The target is peptidyl-tRNA hydrolase.

Target sequence: MKQVIVVRSDLEMSKGKIAAQVAHASVIAAFEAYYNHREWFNEWWNSGQKKIVVKVRGEEELVKIYMEAISNGLPASIVRDAGLTELPPGTITAVAIGPAPDDRVDKLTGGLKLL

Starting nanobody, numbered sequentially along the chain: QVQLVESGGGLVQAGGSLRLSCAASGRTSHLQDTGWFRQAQGKEREFVATIRRIFGPTYYTNSVKGRFTISRDDATNTVYLQMNSLKPEDTAIYYCAATAVFSPDRPDLEELYDYWGQGTQVTVSS

Computed backbone of the complex, before any changes:
Amino acid sequence: MKQVIVVRSDLEMSKGKIAAQVAHASVIAAFEAYYNHREWFNEWWNSGQKKIVVKVRGEEELVKIYMEAISNGLPASIVRDAGLTELPPGTITAVAIGPAPDDRVDKLTGGLKLL
Amino acid sequence: QVQLVESGGGLVQAGGSLRLSCAASGRTSHLQDTGWFRQAQGKEREFVATIRRIFGPTYYTNSVKGRFTISRDDATNTVYLQMNSLKPEDTAIYYCAATAVFSPDRPDLEELYDYWGQGTQVTVSS
């Protein structure tokens, strides 16, 4: 069981802002699993809540990954941050996939580079 | 792939009540925020209220606090706006809006909502 969080590498975000976006995405996706895939959530929770953070170059890739996760019935979340100083309100910043079986998450995210 | 249909608008006397409904259909399981905006004649559209899916936190514009209550029925994918103690200033077209995107600080910005209904008229006579 793992959760993979995908962030954008094309945004000018401080390390603290990136960390906050990752945290938002992670918590929301974990609650999706808690309500809709309780057995996956419980295994992940009891085995150390493994998280991996990866990156993509833009919003289009981020949204595509999210839509594929939803289409495949995976727990997922998508996050905006209206407080970015250089960016329009509602800029999409992060997606989380899982907690779910490693092979299911890897099909969507296994080719992405670590942050 | 989400459709929103409002109902429950109409004409009401000042001090009266109305209940608006927003029925969601399509791929609704991923919606995070569903809420209401309104537009009075000659004014910009303004935020009224929203309800979040997880734990159901509610958010209201100041002018409706204590008078309006937003709620959600997950079995029917319907969001309600109970409007009590209505004033002539509440006269507007009321729009249901929804998004799948989590916005931690700003549930009141209309540009954050991806899906919109056609609107329902509420008229409050004095």

All structures and binding effects here are computed predictions, not measurements.

The first mutant combines F55H in the binder's CDR2 with L112E in CDR3. The starting design, the initial incumbent, has no reliable pose from which to read contacts. The change is predicted to hurt binding. The mutant cannot be placed reliably either, so the cause is unclear.

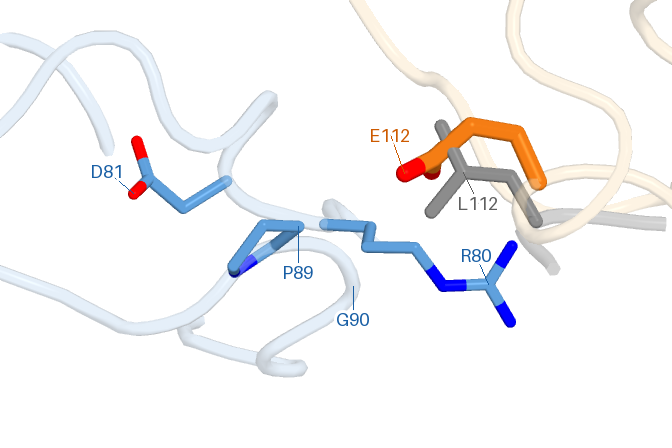
Binder L112E with target R80, D81, P89 and G90, showing the old side chain in gray, the new one in orange and target residues in blue. Here and below, any dashes link polar atoms that lie close in one sampled model; a bond that most other predictions lack is treated as absent in the text.

A100N and F102Y add polar groups to CDR3, whose contacts are still undefined. After these substitutions, the modelled binder holds the target more tightly than the incumbent does. A pose emerges: N100 rests against target Y66, while Y102 packs against target H24, I28 and V79 and forms backbone-to-backbone hydrogen bonds with target I78 and R80. Pairing with this target strand probably anchors the loop, though neither substitution can be credited alone. Both are carried forward.

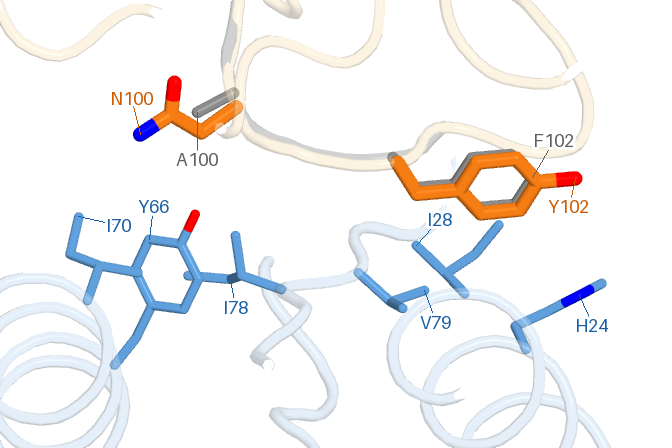
Binder F102Y and A100N with target H24, I28, Y66, I70, I78 and V79.

P104S and D105W replace a CDR3 proline lying against target H24 and an aspartate grazing target A82 and L84. Given this pair, the mutant is expected to fall short of the incumbent. No dependable pose remains. Losing proline's rigidity or adding tryptophan's bulk could each disturb the loop.

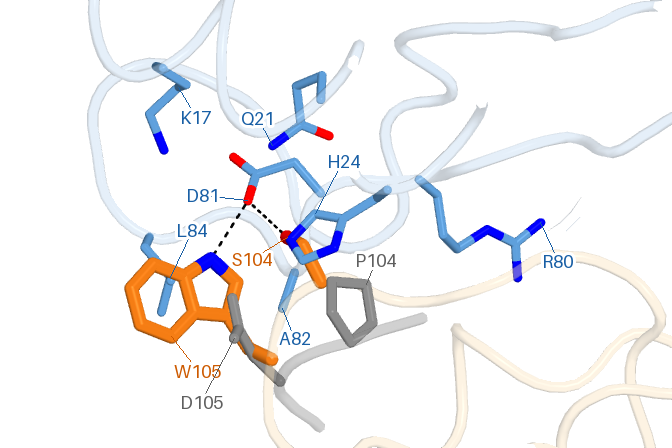
Binder P104S and D105W with target residues including H24, A82 and L84.

Y102F removes the hydroxyl from the ring beside target H24, I28 and V79, and R106N shortens a CDR3 side chain touching target A82. The computed call is that binding is about flat. F102 keeps the packing and backbone bonds, while N106 has no lasting contact. Neither the hydroxyl nor the arginine appears essential here. The incumbent stays.

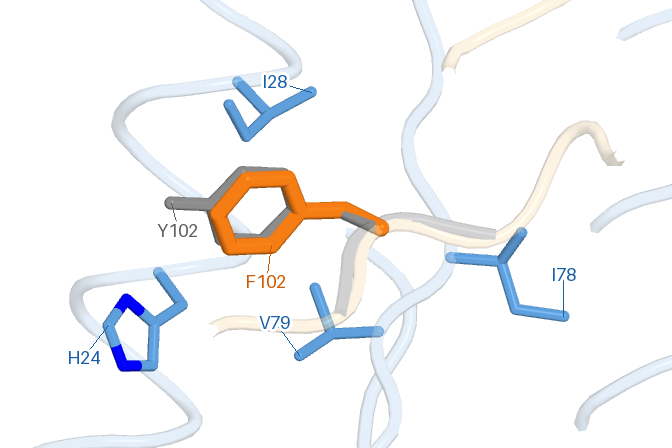
Binder Y102F with target H24, I28, I78 and V79.

S29Y enlarges a CDR1 residue that brushes target E32, and P104Y replaces the proline against target H24. Judged against the incumbent, the pair confers diminished predicted binding. The pose becomes uncertain, perhaps because one of the large rings does not fit or the loop needs its proline.

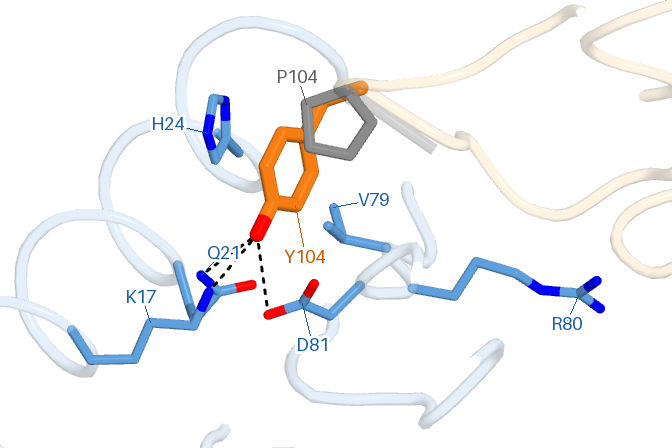
Binder P104Y with target residues including H24, V79 and R80.

S103N and Y113V alter a CDR3 serine in light contact with target R80 and a tyrosine with no consistent target contact. Bearing them, the binder is predicted to bind far less strongly. It has no reliable pose. The old contacts do not explain so large a drop, and either residue may support the loop's shape.

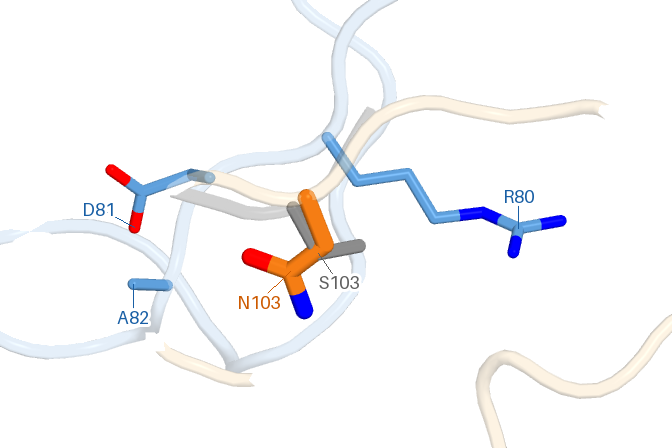
Binder S103N with target R80, D81 and A82.

Y102I swaps the ring beside target H24, I28 and V79 for a branched side chain, while D114N neutralizes the CDR3 aspartate salt-bridged to target R80. The change hurts predicted binding badly. No trustworthy pose survives. Lost aromatic packing, lost charge pairing or both may be responsible.

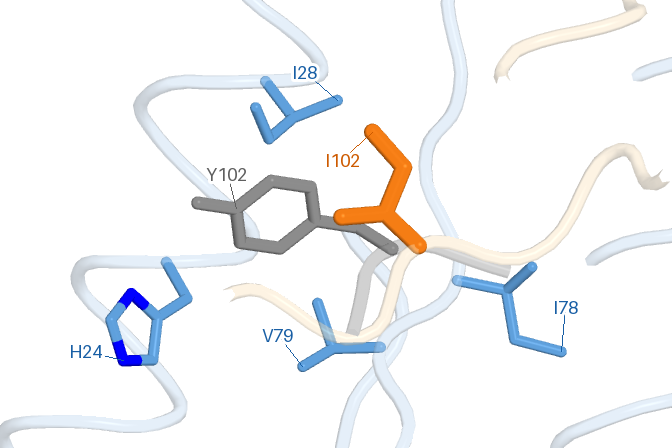
Binder Y102I with target H24, I28, I78 and V79.

Y102A cuts the same ring back to a methyl group, and Y113N replaces the tyrosine that has no stable target contact. After these substitutions, the binder is expected to hold on more loosely than the incumbent. Its placement is again uncertain. This fits a need for an aromatic residue at 102, although Y113N could also contribute.

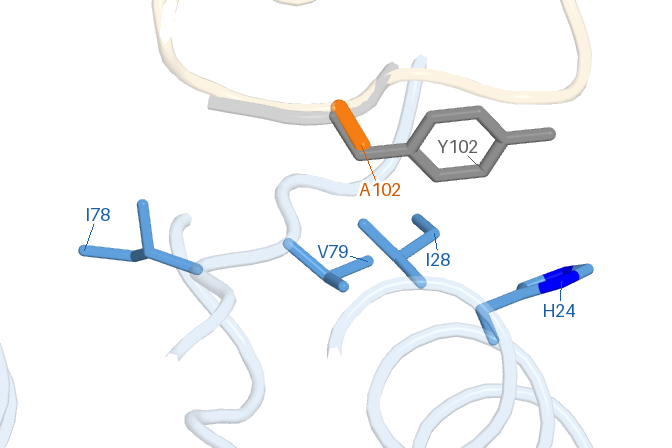
Binder Y102A with target H24, I28, I78 and V79.

V101A trims a CDR3 valine lying along target I78, V79 and R80. Given V101A, the mutant is expected to surpass the incumbent. A101 still touches target I78 and R80 but not V79, and binder L112 stops packing against target R80. Added contact therefore does not explain the gain; a smaller side chain may let the loop sit more comfortably against the strand. V101A joins the incumbent.

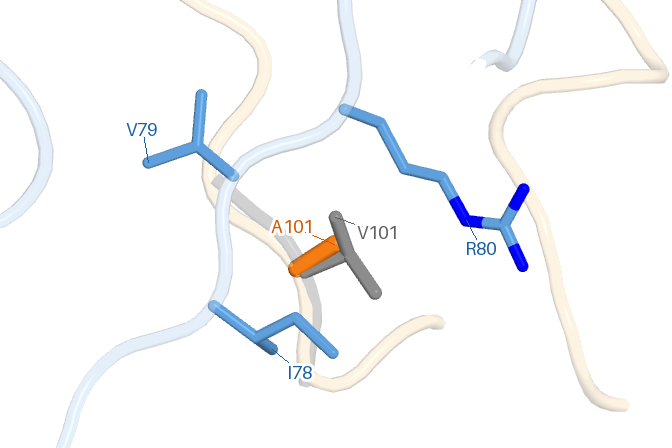
Binder V101A with target I78, V79 and R80.

Y102F, at the ring now touching target H24 and I28, is paired with E111G. Binder E111, in CDR3, packs against target P89 and makes a backbone hydrogen bond to target R80. The predicted call is that binding is down. F102 preserves its contacts, whereas G111 only skims target R80 and G90. Since Y102F was tolerated earlier, E111G is the likelier cause, through lost packing or added flexibility.

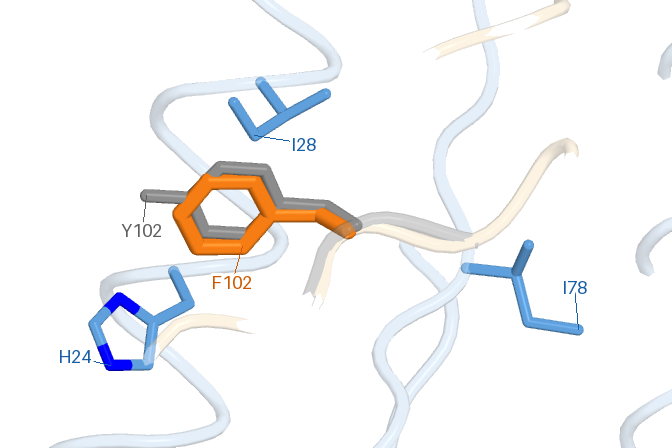
Binder Y102F with target H24, I28 and I78.

P104L and D114Y replace the proline against target H24 and the aspartate paired with target R80. Relative to the incumbent, they confer greatly diminished predicted binding. The mutant cannot be placed with confidence. Both mutants lacking D114 fall steeply, which points to its salt bridge, though each carries a second substitution.

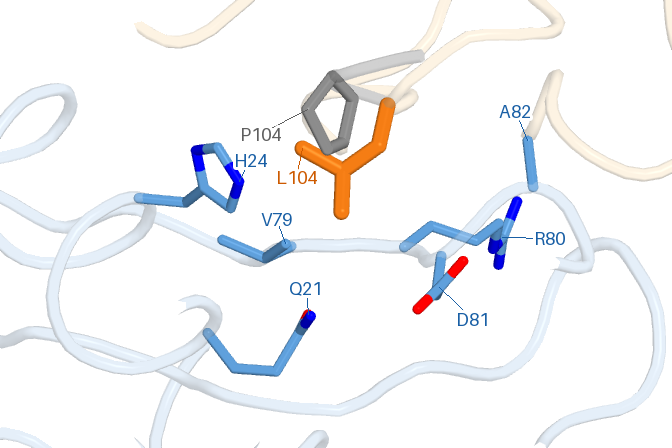
Binder P104L with target residues including H24, V79 and R80.

R27S shortens a CDR1 arginine that hydrogen-bonds to the backbone of target I70 and leans on target S71. Bearing R27S, the modelled binder binds with essentially unchanged strength. S27 makes no persistent contact, so the arginine's interactions with this helix seem to add little. The incumbent keeps R27.

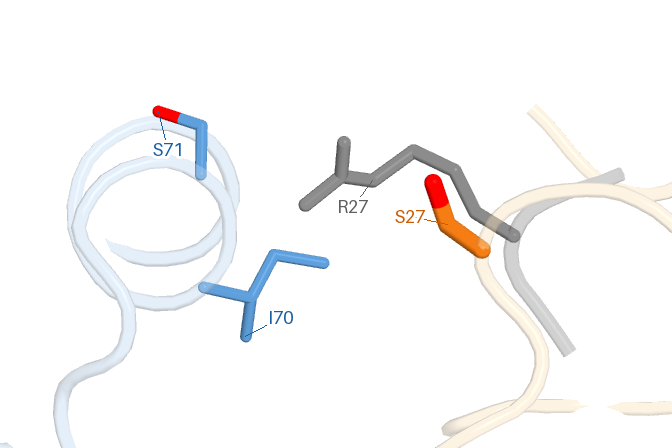
Binder R27S with target I70 and S71.

R53S replaces the CDR2 arginine salt-bridged to target E32, and L112R puts a charge on a residue that lightly touches target R80, D81, A82 and G90. The change is predicted to hurt binding. S53 loses the bridge. R112 packs against target R80 and makes a backbone hydrogen bond to it, while binder E111 loses its own. Placing one arginine against another may be unfavorable, but the substitutions are not separated here.

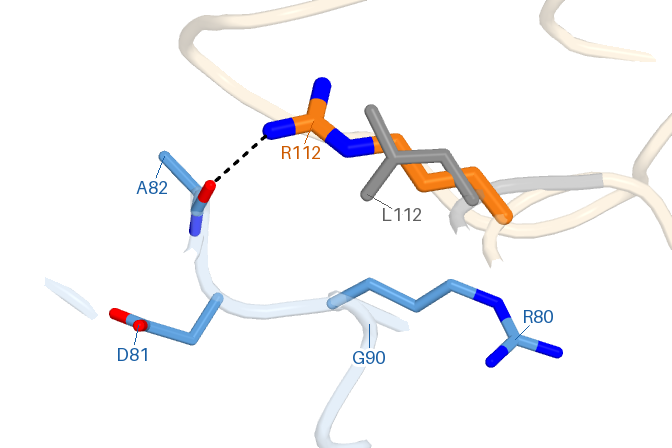
Binder L112R with target R80, D81, A82 and G90.

R53A alone changes the partner of target E32. After R53A, the computed binder holds on about as tightly as the incumbent. The salt bridge disappears, binder E111 loses its backbone bond to target R80, and binder L112 regains packing there. Both lost interactions seem dispensable or compensated, which makes L112R the likelier liability in the previous mutant. The incumbent stays.

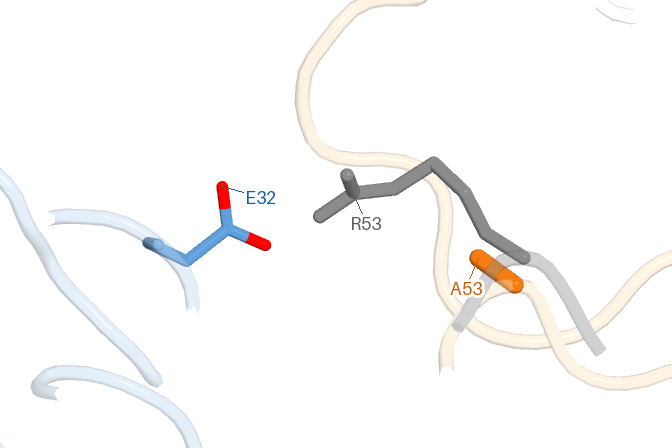
Binder R53A with target E32.

R53K changes the positive side chain facing target E32, and G56S alters a CDR2 glycine with no regular target contact. Given both, the mutant is expected to outdo the incumbent. K53 keeps the salt bridge and S56 gains no steady contact, so the contacts leave the improvement unexplained. Lysine may fit better, or serine may steady the loop. Both are kept.

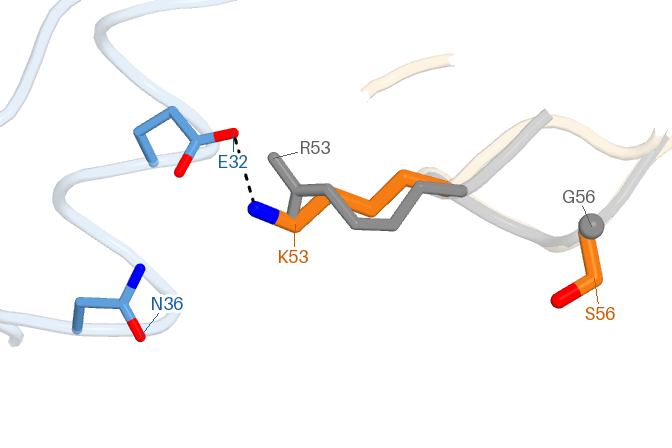
Binder R53K and G56S with target E32 and N36.

S29N modifies the serine brushing target E32, and R106G removes the side chain resting on target A82. The computed call is that binding is up. N29 still only brushes target E32 and G106 has no lasting contact, but binder P104 now also packs against target V79. Glycine may let CDR3 settle closer, though S29N could share the credit. Both enter the incumbent.

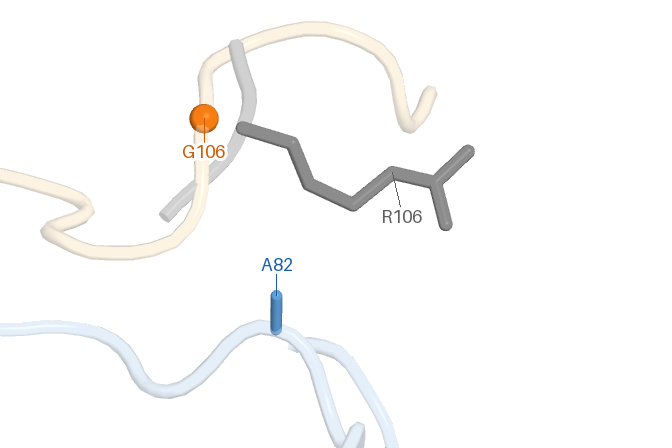
Binder R106G with target A82.

D105P replaces an aspartate that packs against target A82 and L84 but lies near the like-charged target D81. L109W enlarges a CDR3 leucine on target A82. Judged against the incumbent, the pair confers weaker predicted binding. P105 retains only target L84. W109 packs against target A82 and P89 and hydrogen-bonds to the A82 backbone, while binder N100 loses a hydrogen bond to target Y66. A shift in the loop may outweigh the new contacts and the relief of charge repulsion.

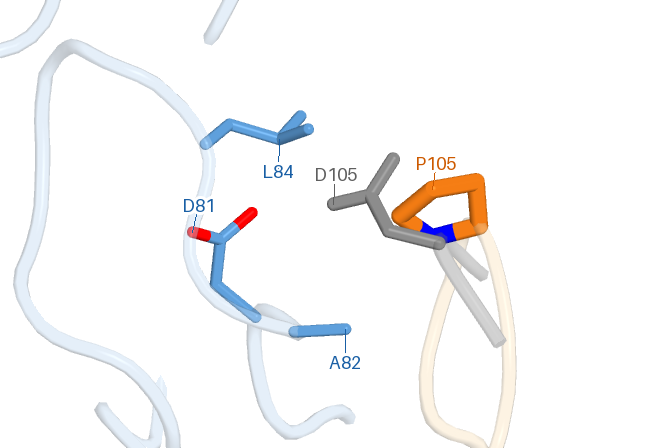
Binder D105P with target D81, A82 and L84.

The best design overall carries S29N, R53K, G56S, A100N, V101A, F102Y and R106G. It is predicted to bind far better than the start, with a confidently modelled interface.

Final sequence: QVQLVESGGGLVQAGGSLRLSCAASGRTNHLQDTGWFRQAQGKEREFVATIRKIFSPTYYTNSVKGRFTISRDDATNTVYLQMNSLKPEDTAIYYCAATNAYSPDGPDLEELYDYWGQGTQVTVSS

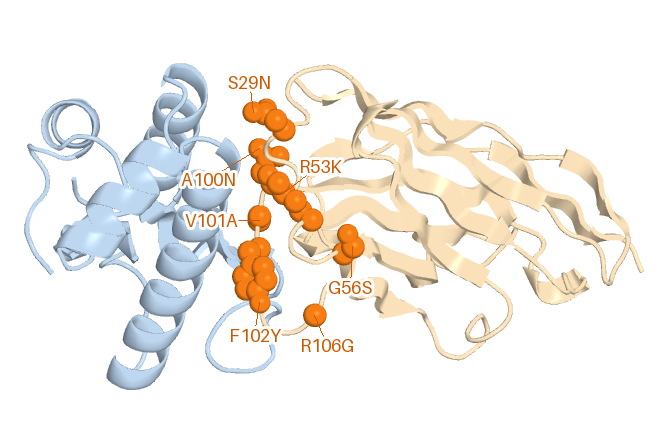
The whole final complex, with the target in pale blue, the binder in pale orange and side chains that differ from the start as orange spheres.

The predictions favor a CDR3 that pairs its backbone with target I78 and R80. Around that pairing they favor an aromatic residue at binder 102 against target H24 and I28, a small alanine at 101, and an asparagine at 100 hydrogen-bonded to target Y66. They also favor keeping binder P104 against target H24 and V79, D114 paired with target R80, and E111 against target P89, although these positions were changed only in pairs.

Elsewhere in the model, binder D105 and L109 rest on target A82, the hydrophobic I54 and F55 cover target F31, H30 meets target I70, and Q32 and K53 engage target E32. The arginines at binder 27, 53 and 106 appear replaceable.

The predictions argue against a nonaromatic residue at binder 102, losing the proline at 104 or the negative charge at 114, glycine at 111, and a charge at 112. More tentatively, they disfavor changing S103 or Y113 and adding tryptophan at 105 or 109. Extra contacts alone do not raise predicted binding to this target, and a smaller side chain can help.